Designing a nanobody against a phage tail assembly chaperone

The target is the phage tail assembly chaperone protein (TAC) from Halobacteroidaceae.

Target sequence: MRTIQIGNKELGLRATPLALLYYRQEFDEDLIEDLVSLQDMAKMADGDFSGFDSVKILQICYAMNKADNFGKQFHGFEKWLSELESIDFADENFMMNVIEEASDGFFRSAANGGNPKLKGK

Starting nanobody binder, numbered sequentially: EVQLVESGGGLVQAGGSLRLSCAASGFTVSDNRMGWYRQAPGKQRVVVASILGTGFKYYPDSVKGRFTISRDNAKNTVYLQMNSLKPEDTAVYYCAKVDPYGPNNYYHWGQGTQVTVSS

In silico complex, binder last:
């Protein structure tokens, strides 16, 4: 579980089975399959990001944010997006933080030591 | 103690190549998010490459296809291969270990290495 800053908002993210359900319910797609596809494209592209779908990153973020808000009233994806005005959707930290949280939560064997414990300067 | 030591900077002609190295100690580079950042005089420090512990990489459009981040786990070292260098790439280049810190990130910076690209 992680909190990320996006624009002037702080969003809690949970990479749990509930996020998988919410992703299928909202987008009729498989979060794990999409996450694997994003990572495979990055490896095959040899640094070429022309094929990245920034909406896919936002969809993964939405599902994890909804999962963190379990038991509360929560907006659909379009309304959720409308509240993210004045943000850089291609921002390094947004993309990397979302993918890192999803990967650490769903691919535990690949994320050995995925909880940074060091705090410092 | 986290320590990062950059090397490999220097003077190079436009169109040339350089490889920067970041020797790390106090942690394992393959378990952590690492990045290369640059700062030109009077400008903000900006990302030029990032790599997650899982190996997922990010590059801004300004360097895509020219710069490549990599790591050597046996040497606990991160690299930046810079090809087709332009005068606009002139800057101090910094290696960083990037940790989550509340809603933001915490950066452990190296001392930096100067890269100068002459026209």
């Amino acid at each position: 579980m992680r909190t990320i800053q996006i624009g002037n908002k702080e969003l809690g993210l949970r990479a749990t089975p509930l996020a998988l359900l919410y992703y299928r319910q909202e987008f009729d797609e498989d979060l794990i399959e999409d996450l694997v596809s994003l990572q495979d494209m990055a490896k095959m592209a040899d640094g070429d990001f022309s094929g990245f779908d920034s909406v896919k990153i936002l969809q993964i973020c939405y599902a994890m944010n909804k999962a963190d808000n379990f038991g509360k009233q929560f907006h659909g994806f379009e309304k959720w997006l409308s509240e993210l005005e004045s943000i850089d959707f291609a921002d390094e930290n947004f993309m990397m933080n979302v993918i890192e949280e999803a990967s650490d939560g769903f691919f535990r064997s690949a994320a050995n030591g995925g909880n940074p414990k060091l705090k410092g300067k | 103690e986290v320590q990062l030591v950059e090397s490999g900077g220097g003077l190079v002609q436009a169109g040339g190549s350089l490889r920067l190295s970041c020797a790390a100690s106090g942690f394992t580079v393959s378990d952590n998010r690492m990045g290369w950042y640059r700062q030109a005089p009077g400008k903000q420090r900006v990302v030029v490459a990032s790599i997650l512990g899982t190996g997922f990489k990010y590059y801004p459009d300004s360097v895509k296809g020219r710069f490549t981040i990599s790591r050597d786990n046996a040497k606990n070292t991160v690299y930046l291969q810079m090809n087709s260098l332009k005068p606009e790439d002139t800057a101090v280049y910094y290696c960083a270990k990037v940790d989550p810190y509340g809603p933001n990130n915490y950066y452990h910076w190296g001392q930096g290495t100067q890269v100068t690209v002459s026209s």

All structures and binding outcomes here come from computed predictions rather than measurements.

Q: In round 1, binder Tyr58 hydrogen-bonds to the backbone of target Ala90 and rests against Glu92, Met95 and Met96. Binder Pro103 meets target Gln5 and Glu10, while the binder's Asp99 and Tyr106 make no lasting contact. What would Tyr58Glu + Asp99Gly + Pro103Asn + Tyr106Lys do to binding?

A: It is predicted to weaken greatly, with no reliable placement of the binder. Putting glutamate beside target Glu92 may cause repulsion, though any of the substitutions could contribute. The starting design remains the parent sequence, which is replaced only when a variant improves on it.

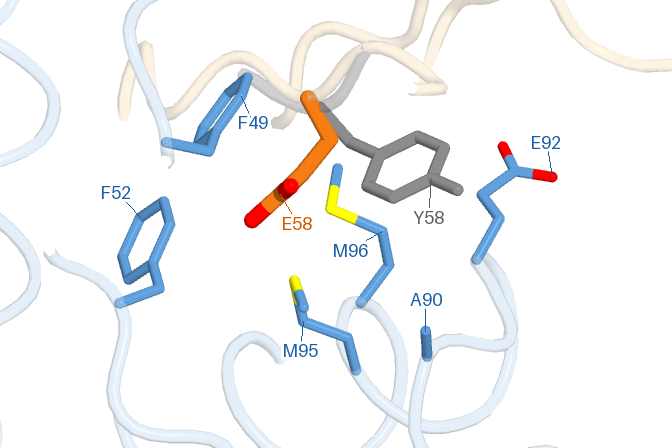
Tyr58Glu overlaid on the parent's pose near target Ala90, Glu92 and Met96, with the old side chain gray, the new orange and target residues blue. The close-ups each come from a single predicted structure, whose polar contacts are dashed; the discussion ignores those that don't recur across predictions.

Q: Binder Lys57 grazes target Phe49, and binder Asn105 hydrogen-bonds to target Asn93. How would you describe the impact of Lys57Phe + Asn105Tyr?

A: Strongly negative, the prediction says. No dependable complex emerges, perhaps because one or both rings fit poorly where polar side chains sat.

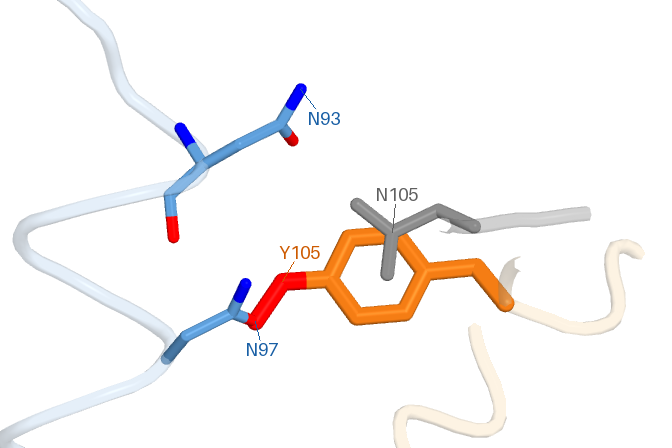
Asn105Tyr beside target Asn93 and Asn97.

Q: Binder Arg33, in CDR1, forms a salt bridge with target Glu92. The binder's Phe56 and Tyr58 flank target Met96, and its Asn105 bonds to target Asn93. Does Arg33Leu + Phe56Ile + Tyr58Leu + Asn105Tyr sacrifice binding strength?

A: Yes, much of the predicted strength goes, and the pose becomes uncertain. Removing a charge pair and two interface rings together is a plausible cause.

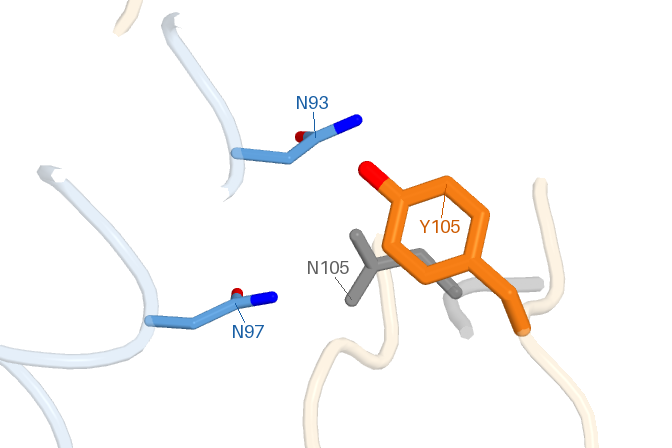
Asn105Tyr overlaid on the parent's pose near target Asn93 and Asn97.

Q: In CDR2, binder Ser50 hydrogen-bonds to target Glu92, while binder Phe56 nestles among target Gln39, Ala42, Phe52, Met96 and Ile99. Would Ser50Asn + Phe56Glu bind any differently from the parent sequence?

A: Yes, far more weakly in the model, which finds no convincing pose. A charge probably suits that largely hydrophobic patch badly, although the asparagine may also matter.

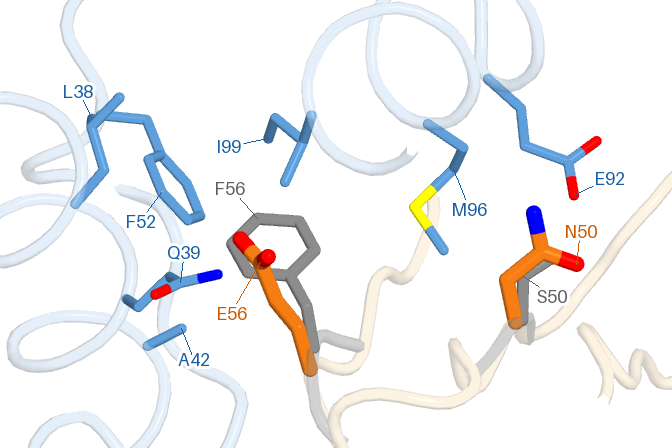
Ser50Asn + Phe56Glu overlaid on the parent's pose near target Ala42, Glu92 and Ile99.

Q: Besides pairing with target Glu92, binder Arg33 hydrogen-bonds to target Asn93 and Asn97. Binder Tyr59 touches target Gly47, while the binder's Tyr106 and His108 lack steady partners. Is Arg33Lys + Tyr59Leu + Tyr106Lys + His108Ala bad news for binding?

A: Yes, predicted binding suffers badly, leaving no trustworthy pose. Lysine keeps the charge but may not reproduce arginine's spread of hydrogen bonds. Its effect cannot be separated from the others here.

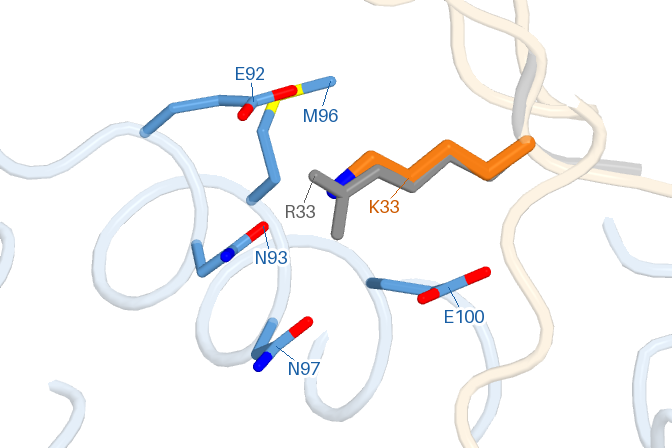
Arg33Lys overlaid on the parent's pose near target Glu92, Asn93 and Asn97.

Q: The binder's Ser50 and Tyr107 hydrogen-bond to target Glu92 and Asn93 respectively, its Phe56 occupies the hydrophobic patch, and its Tyr106 has no regular partner. Is Ser50Tyr + Phe56Tyr + Tyr106Ser + Tyr107Glu enhancing, neutral or detrimental?

A: Severely detrimental to predicted affinity, with no clear docking position. One possibility is that tyrosine overfills the space serine occupied.

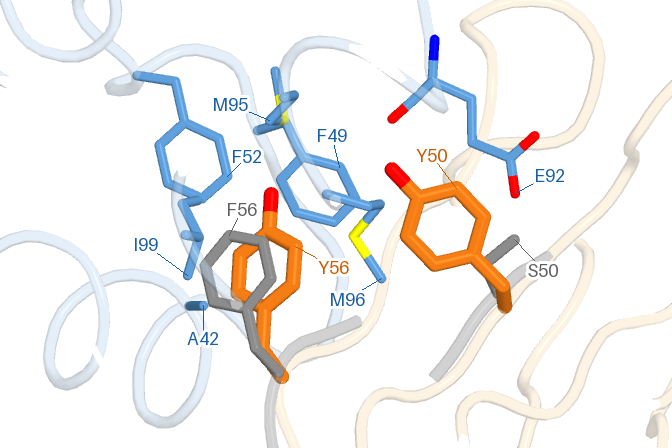
Ser50Tyr + Phe56Tyr overlaid on the parent's pose near target Phe49, Glu92 and Met96.

Q: Binder Pro103 shares a backbone hydrogen bond with target Gln5. The binder's Ser50, Phe56 and Asn105 meet target Glu92, the hydrophobic patch and Asn93 respectively. Suppose Ser50Met + Phe56Leu + Pro103Tyr + Asn105Met were introduced: what would happen?

A: Binding is expected to weaken. In a shifted pose, the methionines touch target Glu92 and Asn93 without hydrogen bonds, the leucine meets target Leu38 and Phe49, and the tyrosine meets target Thr3 and Glu10. Binder Arg33 trades its salt bridge with target Glu92 for one with Glu100. The new packing apparently fails to repay the lost polar contacts.

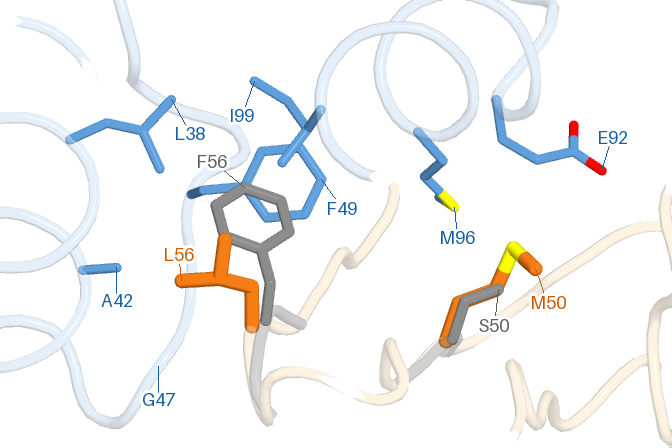
Ser50Met + Phe56Leu beside target Leu38, Phe49, Glu92 and Met96.

Q: In CDR3, binder Pro100 leans on target Arg2, and binder Pro103 meets target Gln5 and Glu10. What impact would you expect from Pro100Asp + Pro103Asn?

A: A very negative one, by prediction, with the complex left unresolved. Prolines restrict the backbone, so replacing both may loosen the loop.

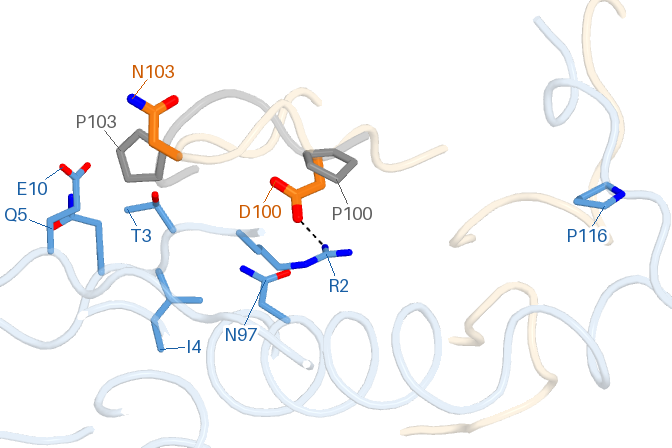
Pro100Asp + Pro103Asn beside target Arg2, Gln5 and Glu10.

Q: Binder Leu52, in CDR2, lies against Met96, Ile99 and Glu100 on a target helix. Does Leu52Phe sacrifice binding strength?

A: Yes, computed strength falls sharply, and the binder cannot be placed reliably. This lone substitution suggests that the rigid ring is too bulky against the helix.

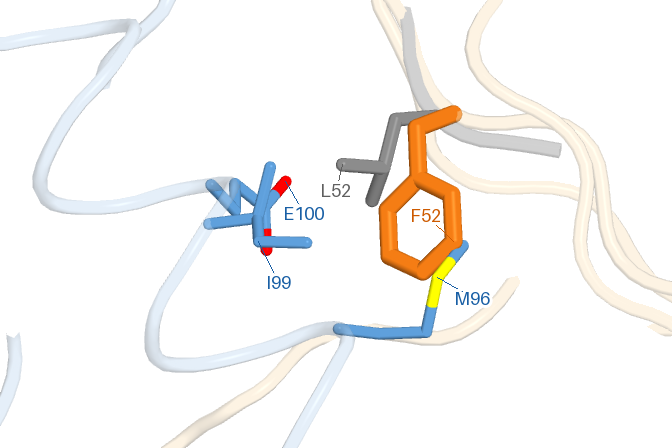
Leu52Phe overlaid on the parent's pose near target Met96, Ile99 and Glu100.

Q: With binder Leu52 again against target Met96, Ile99 and Glu100, would Leu52Val bind any differently from the parent sequence?

A: Yes, it is predicted to bind more strongly. Valine keeps contact with target Met96 and Glu100 as the pose shifts. Binder Thr54 gains a hydrogen bond to target Ser103, and binder Lys57 a backbone bond to target Gly47, although binder Phe56 leaves target Phe52 and Met96. The smaller side chain may let CDR2 settle better. Leu52Val joins the parent sequence.

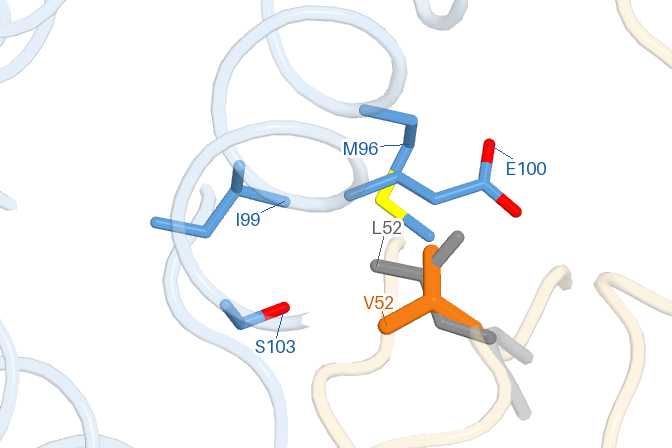
Leu52Val beside target Met96, Ile99, Glu100 and Ser103.

Q: The binder's Arg33 and Tyr58 both engage target Glu92 and Met96, its Pro100 touches target Arg2, and its Asp31 has no stable contact. Is Asp31Pro + Arg33Tyr + Tyr58Pro + Pro100Tyr bad news?

A: Yes, modelled binding suffers greatly. The binder adopts a different pose, with its Tyr33 on target Val36 and Ser37, and its Tyr100 on target Ile32, Val36 and Phe107. Losing the grip around target Glu92 may explain the move.

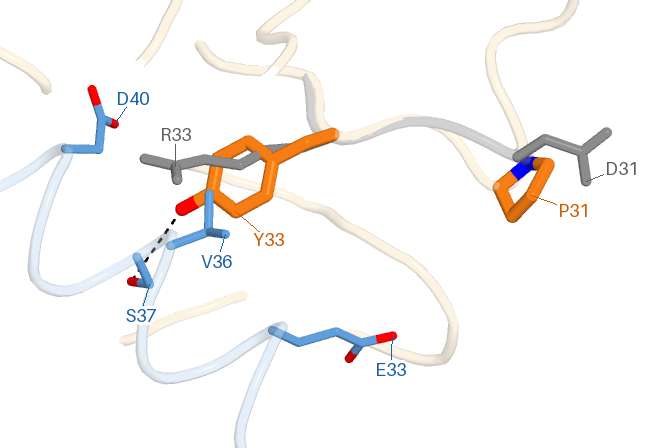
Asp31Pro + Arg33Tyr near target Val36 and Ser37, with the parent overlaid on the new pose.

Q: Binder Thr54 hydrogen-bonds to target Ser103, and binder Tyr58 to the backbone of target Ala90. The binder's Gly53 and Tyr101 have no consistent partners. How would you classify Gly53Ala + Thr54Ala + Tyr58Phe + Tyr101Glu: enhancing, neutral or detrimental?

A: Enhancing, as predicted affinity rises. Binder Ala53 reaches target Arg108, the backbone of binder Ala54 bonds to target Gln39, and binder Phe58 covers target Ala90, Asp91, Glu92 and Met96. Binder Glu101 stays unengaged, while binder Arg33 adds a salt bridge to target Glu100. The lost hydroxyls seem dispensable, but no single substitution can take the credit. All four carry forward.

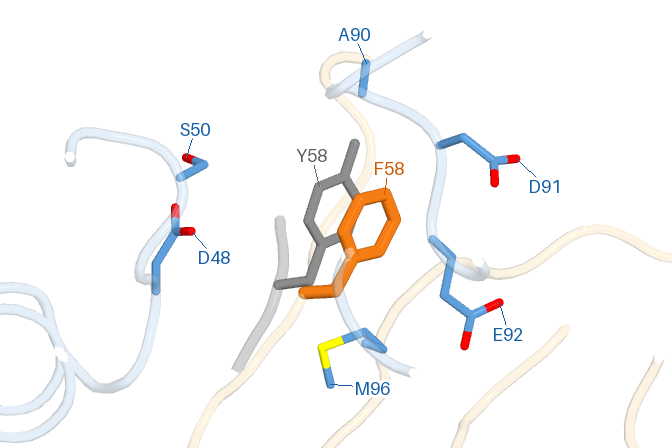
Tyr58Phe beside target Ala90, Asp91, Glu92 and Met96.

Q: Binder Lys57 now forms a salt bridge with target Asp46 and hydrogen-bonds to the target backbone at Asp46 and Gly47. What would happen with Lys57His?

A: Predicted binding weakens greatly. The pose shifts, histidine meets target Gln39, and binder Phe56 slides off target Leu38 and Ala42. Shorter and mostly uncharged, histidine probably cannot hold the acidic loop.

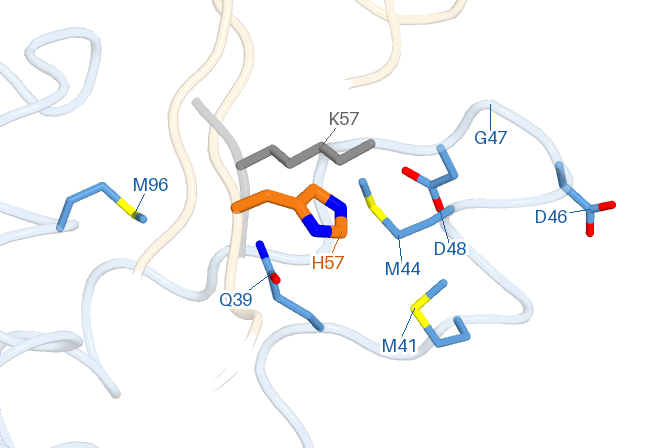
Lys57His with target Gln39, Asp46 and Gly47.

Q: Binder Arg33 bridges target Glu92 and Glu100, while binder Phe56 sits among target Leu38, Gln39, Ala42, Phe49 and Ile99. How would you describe the impact of Arg33Ile + Phe56Leu?

A: Heavily negative in the prediction, with no credible pose. Isoleucine cannot form salt bridges and leucine offers less surface, so either or both could be responsible.

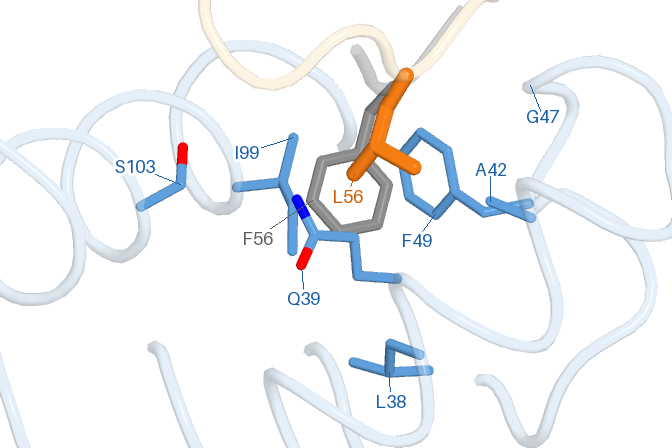
Phe56Leu overlaid on the parent's pose near target Leu38, Phe49 and Ile99.

Q: The binder's Tyr59 and Tyr107 only brush target Asp48 and Asn93 respectively. Does Tyr59Phe + Tyr107Phe sacrifice binding strength?

A: No, predicted strength improves. Binder Phe59 now rests against target Asp48, while binder Phe107 still just skims target Asn93. These small changes do not clearly explain the gain. Both substitutions enter the parent sequence.

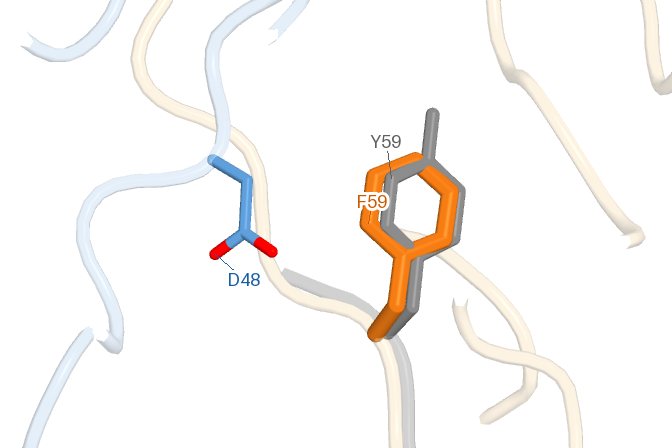
Tyr59Phe beside target Asp48.

Q: Binder Lys57 still holds target Asp46 by charge and Gly47 by backbone. Would Lys57Met bind any differently?

A: Yes, more weakly, according to the model. Methionine makes backbone bonds with target Gly47 and Phe49 but loses the salt bridge, suggesting that the positive charge matters. The parent sequence keeps lysine.

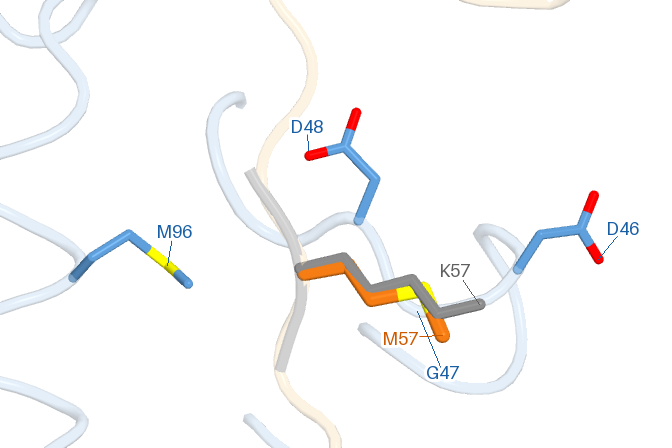
Lys57Met beside target Asp46, Gly47 and Asp48.

The best design carries Leu52Val + Gly53Ala + Thr54Ala + Tyr58Phe + Tyr59Phe + Tyr101Glu + Tyr107Phe. It is predicted to bind far better than the start, through a confidently modelled interface.

Final sequence: EVQLVESGGGLVQAGGSLRLSCAASGFTVSDNRMGWYRQAPGKQRVVVASIVAAGFKFFPDSVKGRFTISRDNAKNTVYLQMNSLKPEDTAVYYCAKVDPEGPNNYFHWGQGTQVTVSS

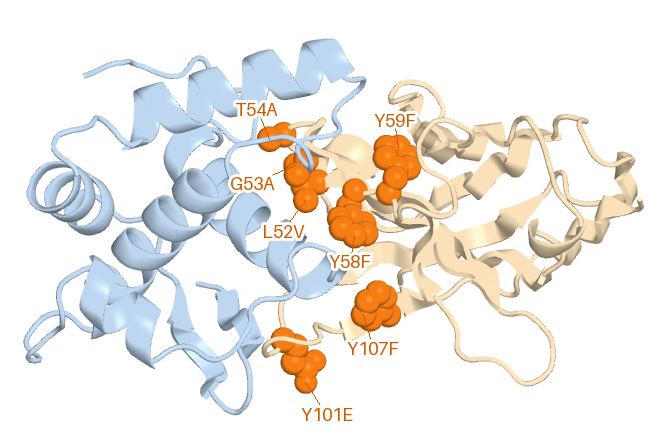
The final complex, with the target pale blue, the binder pale orange and side chains that differ from the start as orange spheres.

Against this target, the predictions favor a binder that grips the helix bearing Glu92, Met96 and Glu100. Arginine at binder position 33 pairs with both glutamates, and the binder's Tyr37 and small Ser50 add hydrogen bonds to target Glu92. In CDR3, binder Asn105 bonds to target Asn93 and Asn97, while the binder's Pro100 and Pro103 lie against the target's N-terminal strands.

In the binder's CDR2, they favor a compact hydrophobic residue at 52, phenylalanines at 56 and 58 against largely nonpolar surfaces, and lysine at 57 facing target Asp46. Single substitutions argue directly against a bulky ring at 52 and against giving up that lysine. Replacing the binder's Arg33, Ser50, Phe56, Asn105 or CDR3 prolines also looks unfavorable, though that evidence comes only from combined substitutions.